User: Which surface of the target, a bacterial carboxymuconolactone decarboxylase-like domain-containing protein, does this minibinder cover?

Target: MSDYSERKKRGEDILKQLGWPSDAMDKTKEAFPDFWEMTVGHLFGDVWSRQGLSLRERELVTLAALIALARPVGPIPHFQNAAHIGITKEEILEVILQVGHYAGWNSAVHAIFQLTEALEEDDSESSKKS

Starting binder: SKSYIERMADAMFELARMLPPEFRRFAERKFAEMIAEVREEAAANGGKLSDERLYDLFDEPFEPFNRAFAALRLRDARGEDISN

The two are predicted to dock like this:
């Protein structure tokens, strides 16, 4: 297996390519440091780095899973950063509609609520910096 | 700015607008009823409910909504007029 520090470095590079801020997972790291290490090293370093699907395709699959499971927090950074790899809000809405017909309308409606909140939060942070 | 109830209502109607007209009208009527019931519950509690409670109030009626929507799809597949 690859050296763990190399896997973690690769995971950090993937997160950069996805457009995530370097501090995006700081709260997760503080609260759940082992989970954070496994997420960066394995999830991003070993899984997201695979060439069988593009980053765009992997993001769409990830969004679909998080929306279907009605995760309360997990989709937020994906909603905020999807545009960095060319996934539009309109495309995210298409994923939500598709998932709602399979997973239930509560999952879809909550996902739109979360998407709107995530994008308004991001715009508010940009305004404060200006 | 917008309250939790207003933001959830916006999300519900945004989703409904993605549907073909007959399905959209059905969803909008049901969503209006659901939103009215949440507003009544909020009013009964002094206009303040926690976000957690509001989440539950909006989430719970979707179980019967999902069944009603599936029934509407079945009526449509059988050639029934679903415009009313």
């Amino acid at each position: 297996m690859s050296d763990y520090s190399e896997r973690k470095k690769r995971g950090e590079d993937i997160l950069k390519q996805l457009g995530w801020p370097s501090d995006a997972m700081d709260k997760t790291k503080e609260a759940f440091p082992d989970f954070w290490e496994m997420t960066v090293g394995h999830l991003f370093g070993d899984v997201w780095s695979r060439q069988g699907l593009s980053l765009r395709e992997r993001e769409l699959v990830t969004l679909a899973a998080l929306i279907a499971l009605a995760r309360p927090v997990g989709p937020i950074p994906h909603f905020q950063n999807a545009a960095h790899i060319g996934i539009t809000k309109e495309e995210i809405l298409e994923v939500i509609l598709q998932v709602g017909h399979y997973a239930g309308w509560n999952s879809a409606v909550h996902a739109i609520f979360q998407l709107t909140e995530a994008l308004e939060e991001d715009d508010s942070e940009s305004s404060k910096k200006s | 700015s917008k309250s939790y109830i207003e933001r959830m209502a916006d999300a519900m109607f945004e989703l409904a607008r993605m549907l073909p007209p007959e399905f959209r009208r059905f969803a909008e009527r049901k969503f209006a009823e659901m939103i009215a019931e949440v507003r009544e519950e909020a009013a009964a509690n002094g206009g303040k409910l926690s976000d957690e409670r509001l989440y539950d109030l909006f989430d719970e009626p979707f179980e019967p909504f999902n069944r009603a929507f599936a029934a509407l799809r079945l009526r449509d597949a059988r050639g029934e007029d679903i415009s009313n």

Expert: It covers a mostly helical, largely hydrophobic face. The binder's first helix lies along target Leu93, Leu97, Val109, Ile112 and Phe113, while its third meets target Trp105, Asn106 and His110. All structures and binding changes here are computed from modelled interfaces, not measured. Each step edits the best binder so far, called the template.

User: Would swapping the starting binder for a variant with threonine in place of Glu14 and alanine in place of Leu19 improve our hit?

Expert: Yes, a predicted improvement, and this becomes the template. Binder position 14 trades a salt bridge with target Lys89 for packing against target Ile112, which suits threonine's methyl group. Binder Ala19 only grazes target Trp105, but binder Ala27 now meets that ring. Binder Phe69 gains target His101, while binder Met18 loses target Glu94. Neither edit can be credited alone.

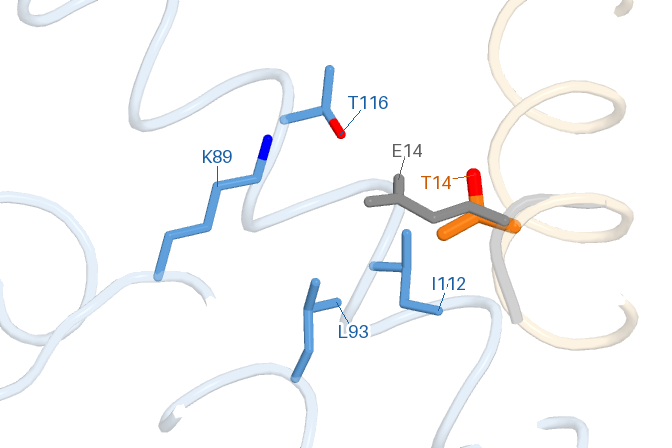
Threonine (orange) in place of Glu14 (gray), with target Lys89, Leu93, Ile112 and Thr116 in blue. Each close-up shows one of several predicted models, with close polar atoms joined by dashes; a bond that most other predictions lack is treated as absent in the text.

User: Would methionine in place of Ala27 and leucine in place of Phe62 likely compromise the binder's hold?

Expert: Unlikely; the predicted hold stays about the same, and the template is kept. Both positions lose target Trp105, but Leu62 still touches target Asn106 and Val109. A new backbone hydrogen bond between binder Asp59 and target Asn106 may compensate.

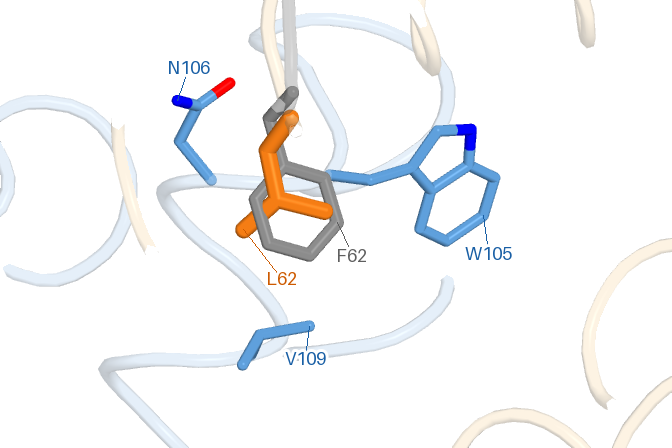
Leucine in place of Phe62, beside target Trp105, Asn106 and Val109.

User: Do leucine in place of Ala11 and isoleucine in place of Leu15 make this a weaker binder?

Expert: Yes, far weaker by prediction, so both are dropped. In the template, Ala11 sits against target Ile112 and Phe113, and Leu15 nestles among target Trp105, Ala108, Val109 and Ile112. The variant cannot be placed reliably, so crowding from extra bulk or altered branching is only an inference.

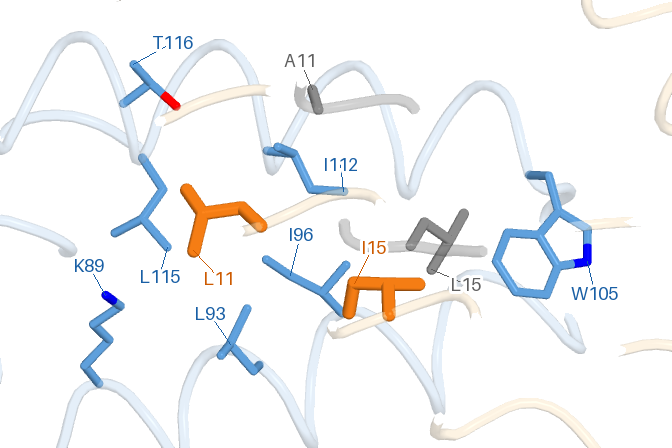
Leucine in place of Ala11 and isoleucine in place of Leu15, with target residues including Leu93, Trp105 and Ile112.

User: With valine in place of Tyr4 and methionine in place of Phe31, does it bind less well than the template?

Expert: Yes, it is expected to bind far less well, and the template stands. The edits remove rings that rest on target Phe113 and Trp105, respectively. Lost aromatic packing is a plausible cause, though the variant's position is uncertain.

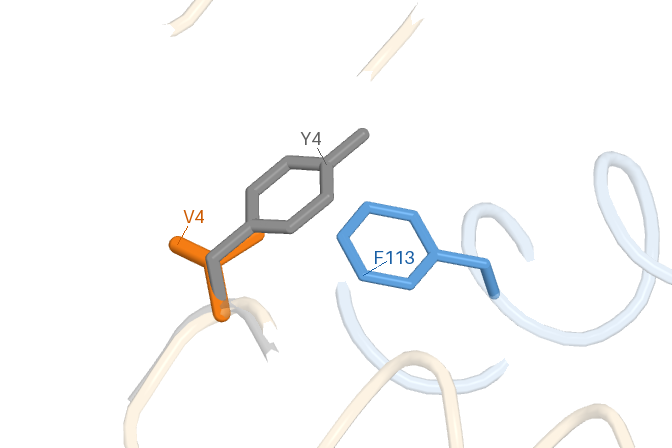
Valine in place of Tyr4, with target Phe113.

User: Is binding better with lysine in place of Arg7 and phenylalanine in place of Ala19, or not?

Expert: Better, yes, as modelled, and both join the template. Lys7 preserves arginine's packing on target Phe113 and salt bridge to target Glu117. Phe19 reaches from a loop to target Leu97 and Trp105, although binder Ala27 and Phe31 lose that tryptophan and binder Phe69 loses target His101. The new ring may fill space that alanine leaves empty, but its effect is not isolated.

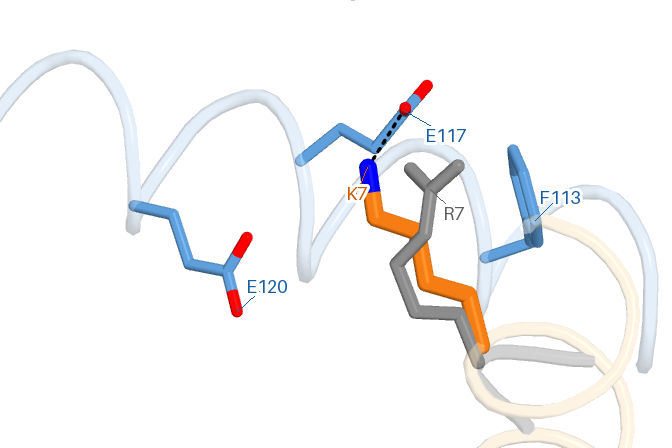
Lysine in place of Arg7, near target Phe113, Glu117 and Glu120.

User: Do isoleucine in place of Phe65 and tyrosine in place of Phe69 improve affinity?

Expert: No, predicted affinity drops, so neither is kept. Both third-helix positions still touch target Trp105, and Tyr69 adds a hydrogen bond and packing with target His101. Other binder residues gain contacts too, while binder Leu15 loses target Val109. The contacts do not readily explain the decline.

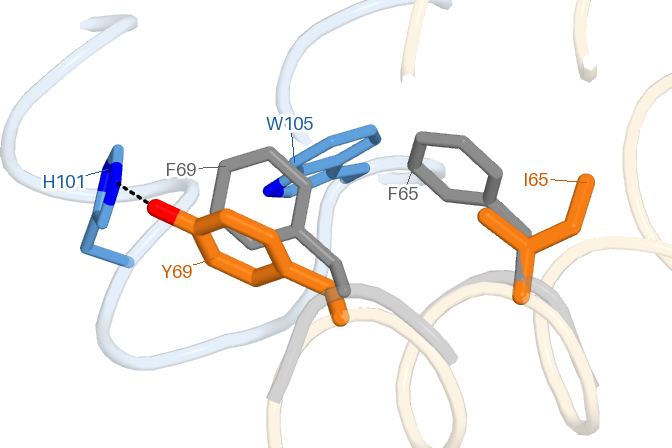
Isoleucine in place of Phe65 and tyrosine in place of Phe69, with target His101 and Trp105.

User: Would a variant with leucine in place of Asp59 and histidine in place of Asn66 improve our hit?

Expert: No, a large predicted setback, leaving the template as it is. Binder Asp59 hydrogen-bonds to target Asn106 and His110, and binder Asn66 to target Asn106 and the Trp105 backbone. Leucine's side chain cannot make such bonds, and histidine has a different reach, which may be why no dependable bound arrangement emerges.

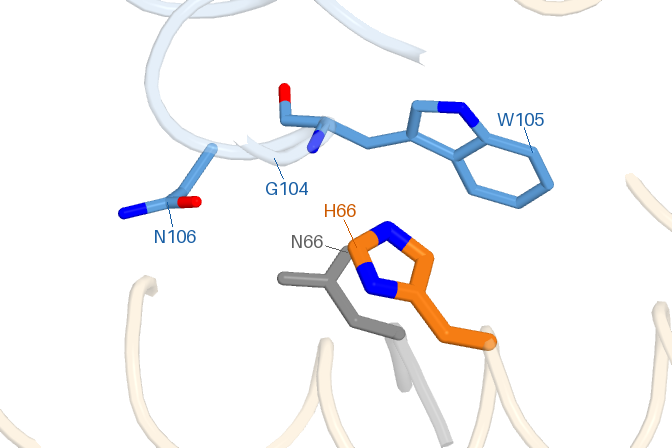
Histidine in place of Asn66, with target Gly104, Trp105 and Asn106.

User: Would asparagine in place of Met18 and isoleucine in place of Tyr55 likely compromise the hold?

Expert: Yes, severely, according to the prediction, and both are discarded. The shorter, polar Asn18 keeps target Leu97 but loses target Leu93, and Ile55 lacks tyrosine's steady contact with target His110. Binder Asp59 also loses its bond to target Asn106. Thinner packing at both sites probably contributes.

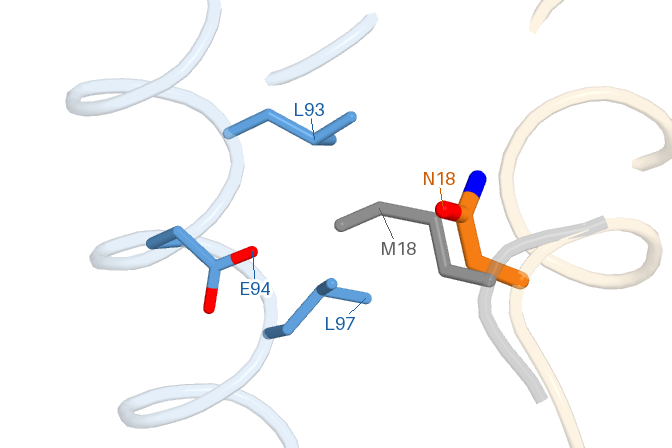
Asparagine in place of Met18, beside target Leu93, Glu94 and Leu97.

User: Do methionine in place of Ala11 and leucine in place of Phe65 make this a weaker binder?

Expert: Yes, far weaker in the model, so the template stays. No trustworthy placement is found. Methionine may be too large where alanine meets target Ile112 and Phe113, and leucine may cover target Trp105 less well than a ring does.

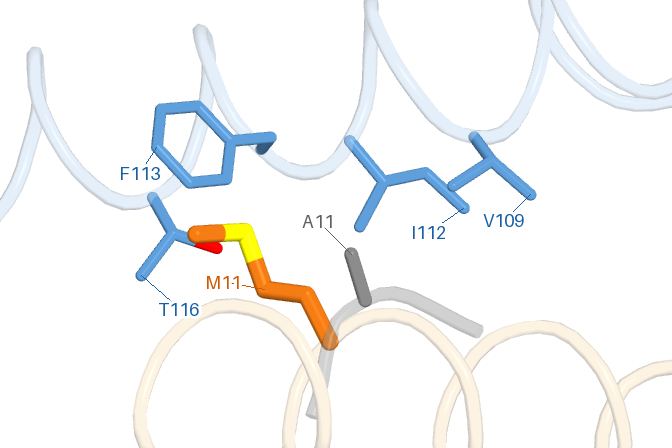
Methionine in place of Ala11, overlaid on the template's pose, with target Val109, Ile112, Phe113 and Thr116.

User: With leucine in place of Phe62 and methionine in place of Arg73, does it bind less well than the template?

Expert: Yes, less well by prediction, and neither carries forward. Leu62 again loses target Trp105, and Met73 gives up arginine's faint touch on target His101. Since the earlier step with Leu62 comes out level, the cost may lie with Met73 or the different surrounding sequence.

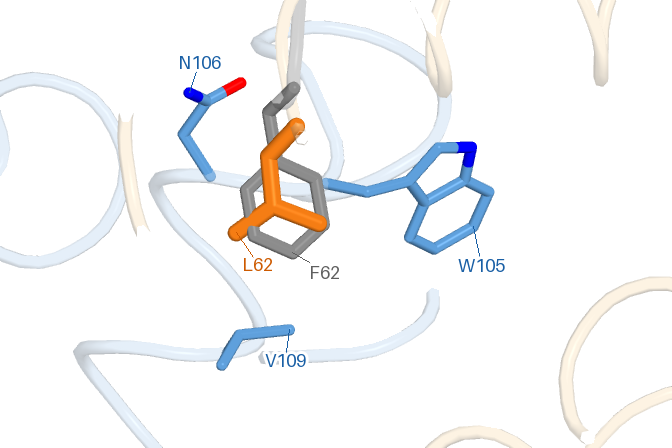
Leucine in place of Phe62, near target Trp105, Asn106 and Val109.

User: Is binding better with methionine in place of Ala27 and lysine in place of Pro61, or not?

Expert: Not better; computed binding is essentially unchanged, so the template remains. Neither position steadily contacts the target before or after. Binder Tyr55 gains a hydrogen bond to the backbone of target Ala70, without evident benefit.

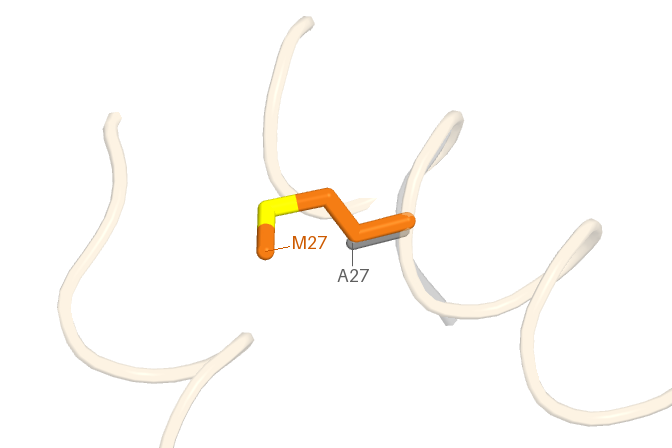
Methionine in place of Ala27, with no target residue close enough to draw.

User: Do leucine in place of Ala11 and proline in place of Leu15 improve affinity?

Expert: No, predicted affinity drops steeply, and both are set aside. The bound structure is uncertain, but proline probably distorts the first helix while removing leucine's packing around target Ala108 and Val109. Binder Leu11 may also crowd target Ile112 and Phe113.

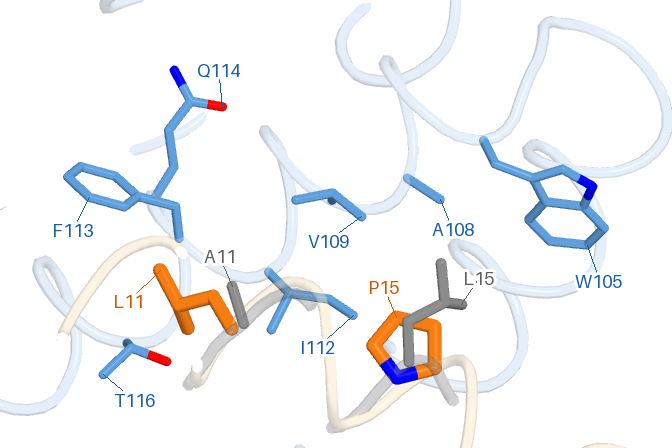
Leucine in place of Ala11 and proline in place of Leu15, overlaid on the template's pose, with target residues including Trp105, Val109, Ile112 and Phe113.

User: Would a variant with glutamine in place of Met8 and serine in place of Phe69 improve our hit?

Expert: No, a large modelled setback, so it is not adopted. Gln8 retains target Phe113 but loses target Val109, and little Ser69 scarcely reaches target Trp105. Binder Asp59 also loses its bond to target His110, and binder Asn66 its contact with target Gly104. These polar replacements seem poorly matched to hydrophobic partners.

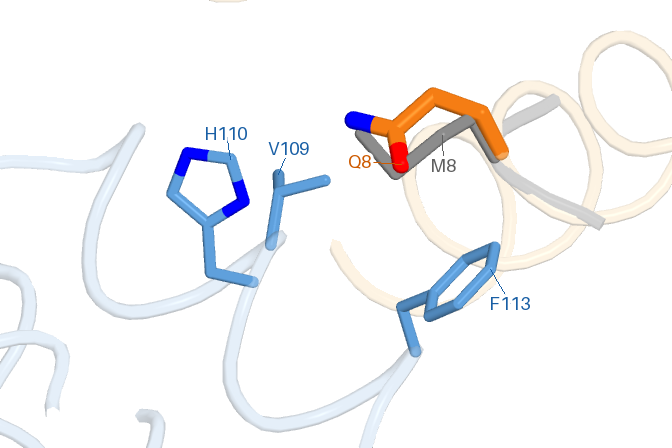
Glutamine in place of Met8, beside target Val109, His110 and Phe113.

User: Would aspartate in place of Glu22 and glutamate in place of Ala68 likely compromise the hold?

Expert: Yes, the predicted hold loosens, and the template is retained. Neither position, in the second and third helices respectively, has a steady target partner in either design, so contacts do not explain this.

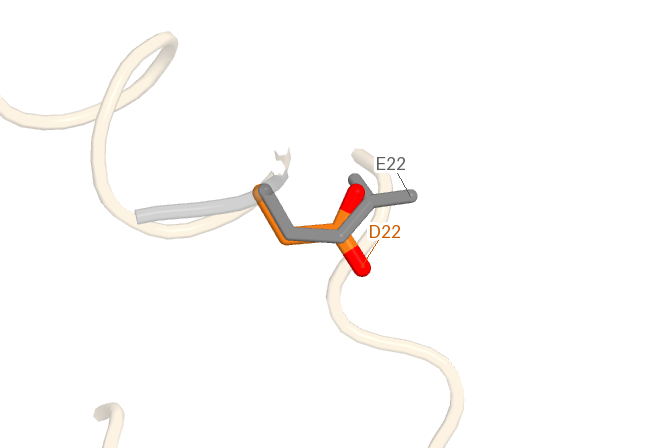
Aspartate in place of Glu22, with no target residue near enough to show.

User: Do methionine in place of Tyr4 and asparagine in place of Met18 make this a weaker binder?

Expert: Yes, much weaker by prediction, so neither stays. Met4 still touches target Phe113, but Asn18 again loses target Leu93, and binder Phe19 loses target Leu97. Uncovering those leucines may be costly, as may losing tyrosine's ring.

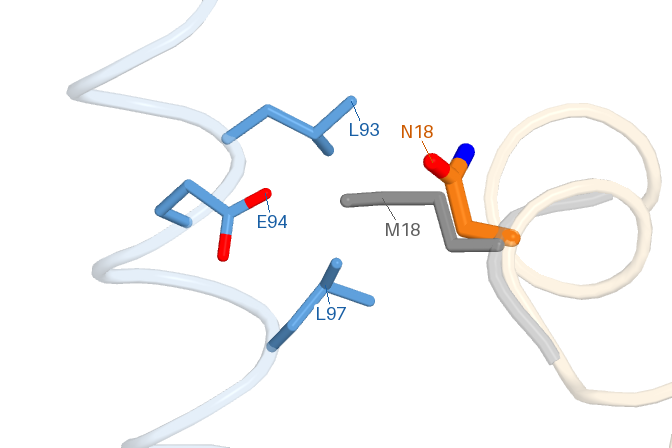
Asparagine in place of Met18, near target Leu93, Glu94 and Leu97.

User: With methionine in place of Phe19 and histidine in place of Phe62, does it bind less well than the template?

Expert: Yes, it is expected to bind far less well, and both are dropped. The variant has no reliable placement. Methionine removes a ring from target Leu97 and Trp105. Histidine brings polarity beside target Trp105 and Val109, which may suit them less than phenylalanine or leucine does.

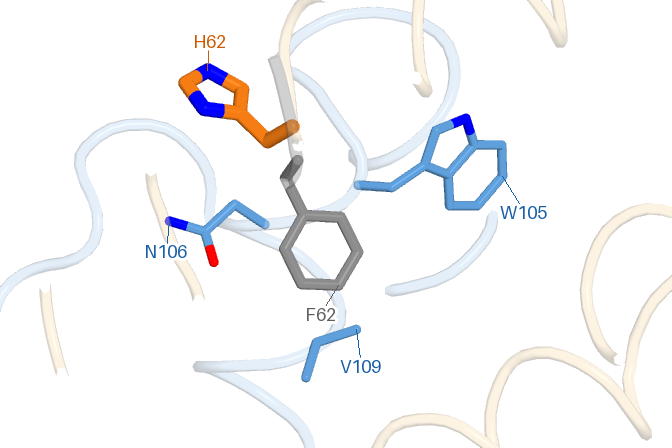
Histidine in place of Phe62, with target Trp105, Asn106 and Val109.

User: Which design is best overall?

Expert: The template carrying Lys7, Thr14 and Phe19, which has a confidently modelled interface and is predicted to bind far better than the start.

Final binder: SKSYIEKMADAMFTLARMFPPEFRRFAERKFAEMIAEVREEAAANGGKLSDERLYDLFDEPFEPFNRAFAALRLRDARGEDISN

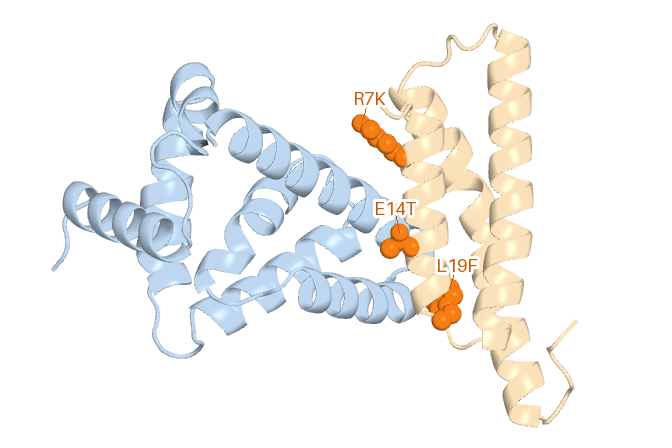
The final complex, with the target pale blue, the binder pale orange and side chains that differ from the start as orange spheres.

User: What does this target want from a binder?

Expert: The predictions favor a hydrophobic enclosure for target Trp105, built from binder Leu15 and phenylalanines at 19, 62, 65 and 69. Along the first helix, they favor an aromatic Tyr4 and small Ala11 against target Phe113, methionines at 8 and 12 over target Val109, Thr14 against target Ile112, and a long, nonpolar Met18 across target Leu93 and Leu97. Binder position 7 supplies a positive charge for target Glu117. On the third helix, they favor Tyr55 against target His110, with Asp59 and Asn66 hydrogen-bonding around target Asn106.

They disfavor bulk at binder position 11, isoleucine or proline at 15, polar replacements at 8, 18, 62 and 69, and loss of the hydrogen bonds at 59 and 66. Because the edits come in pairs, each single-position preference remains an inference.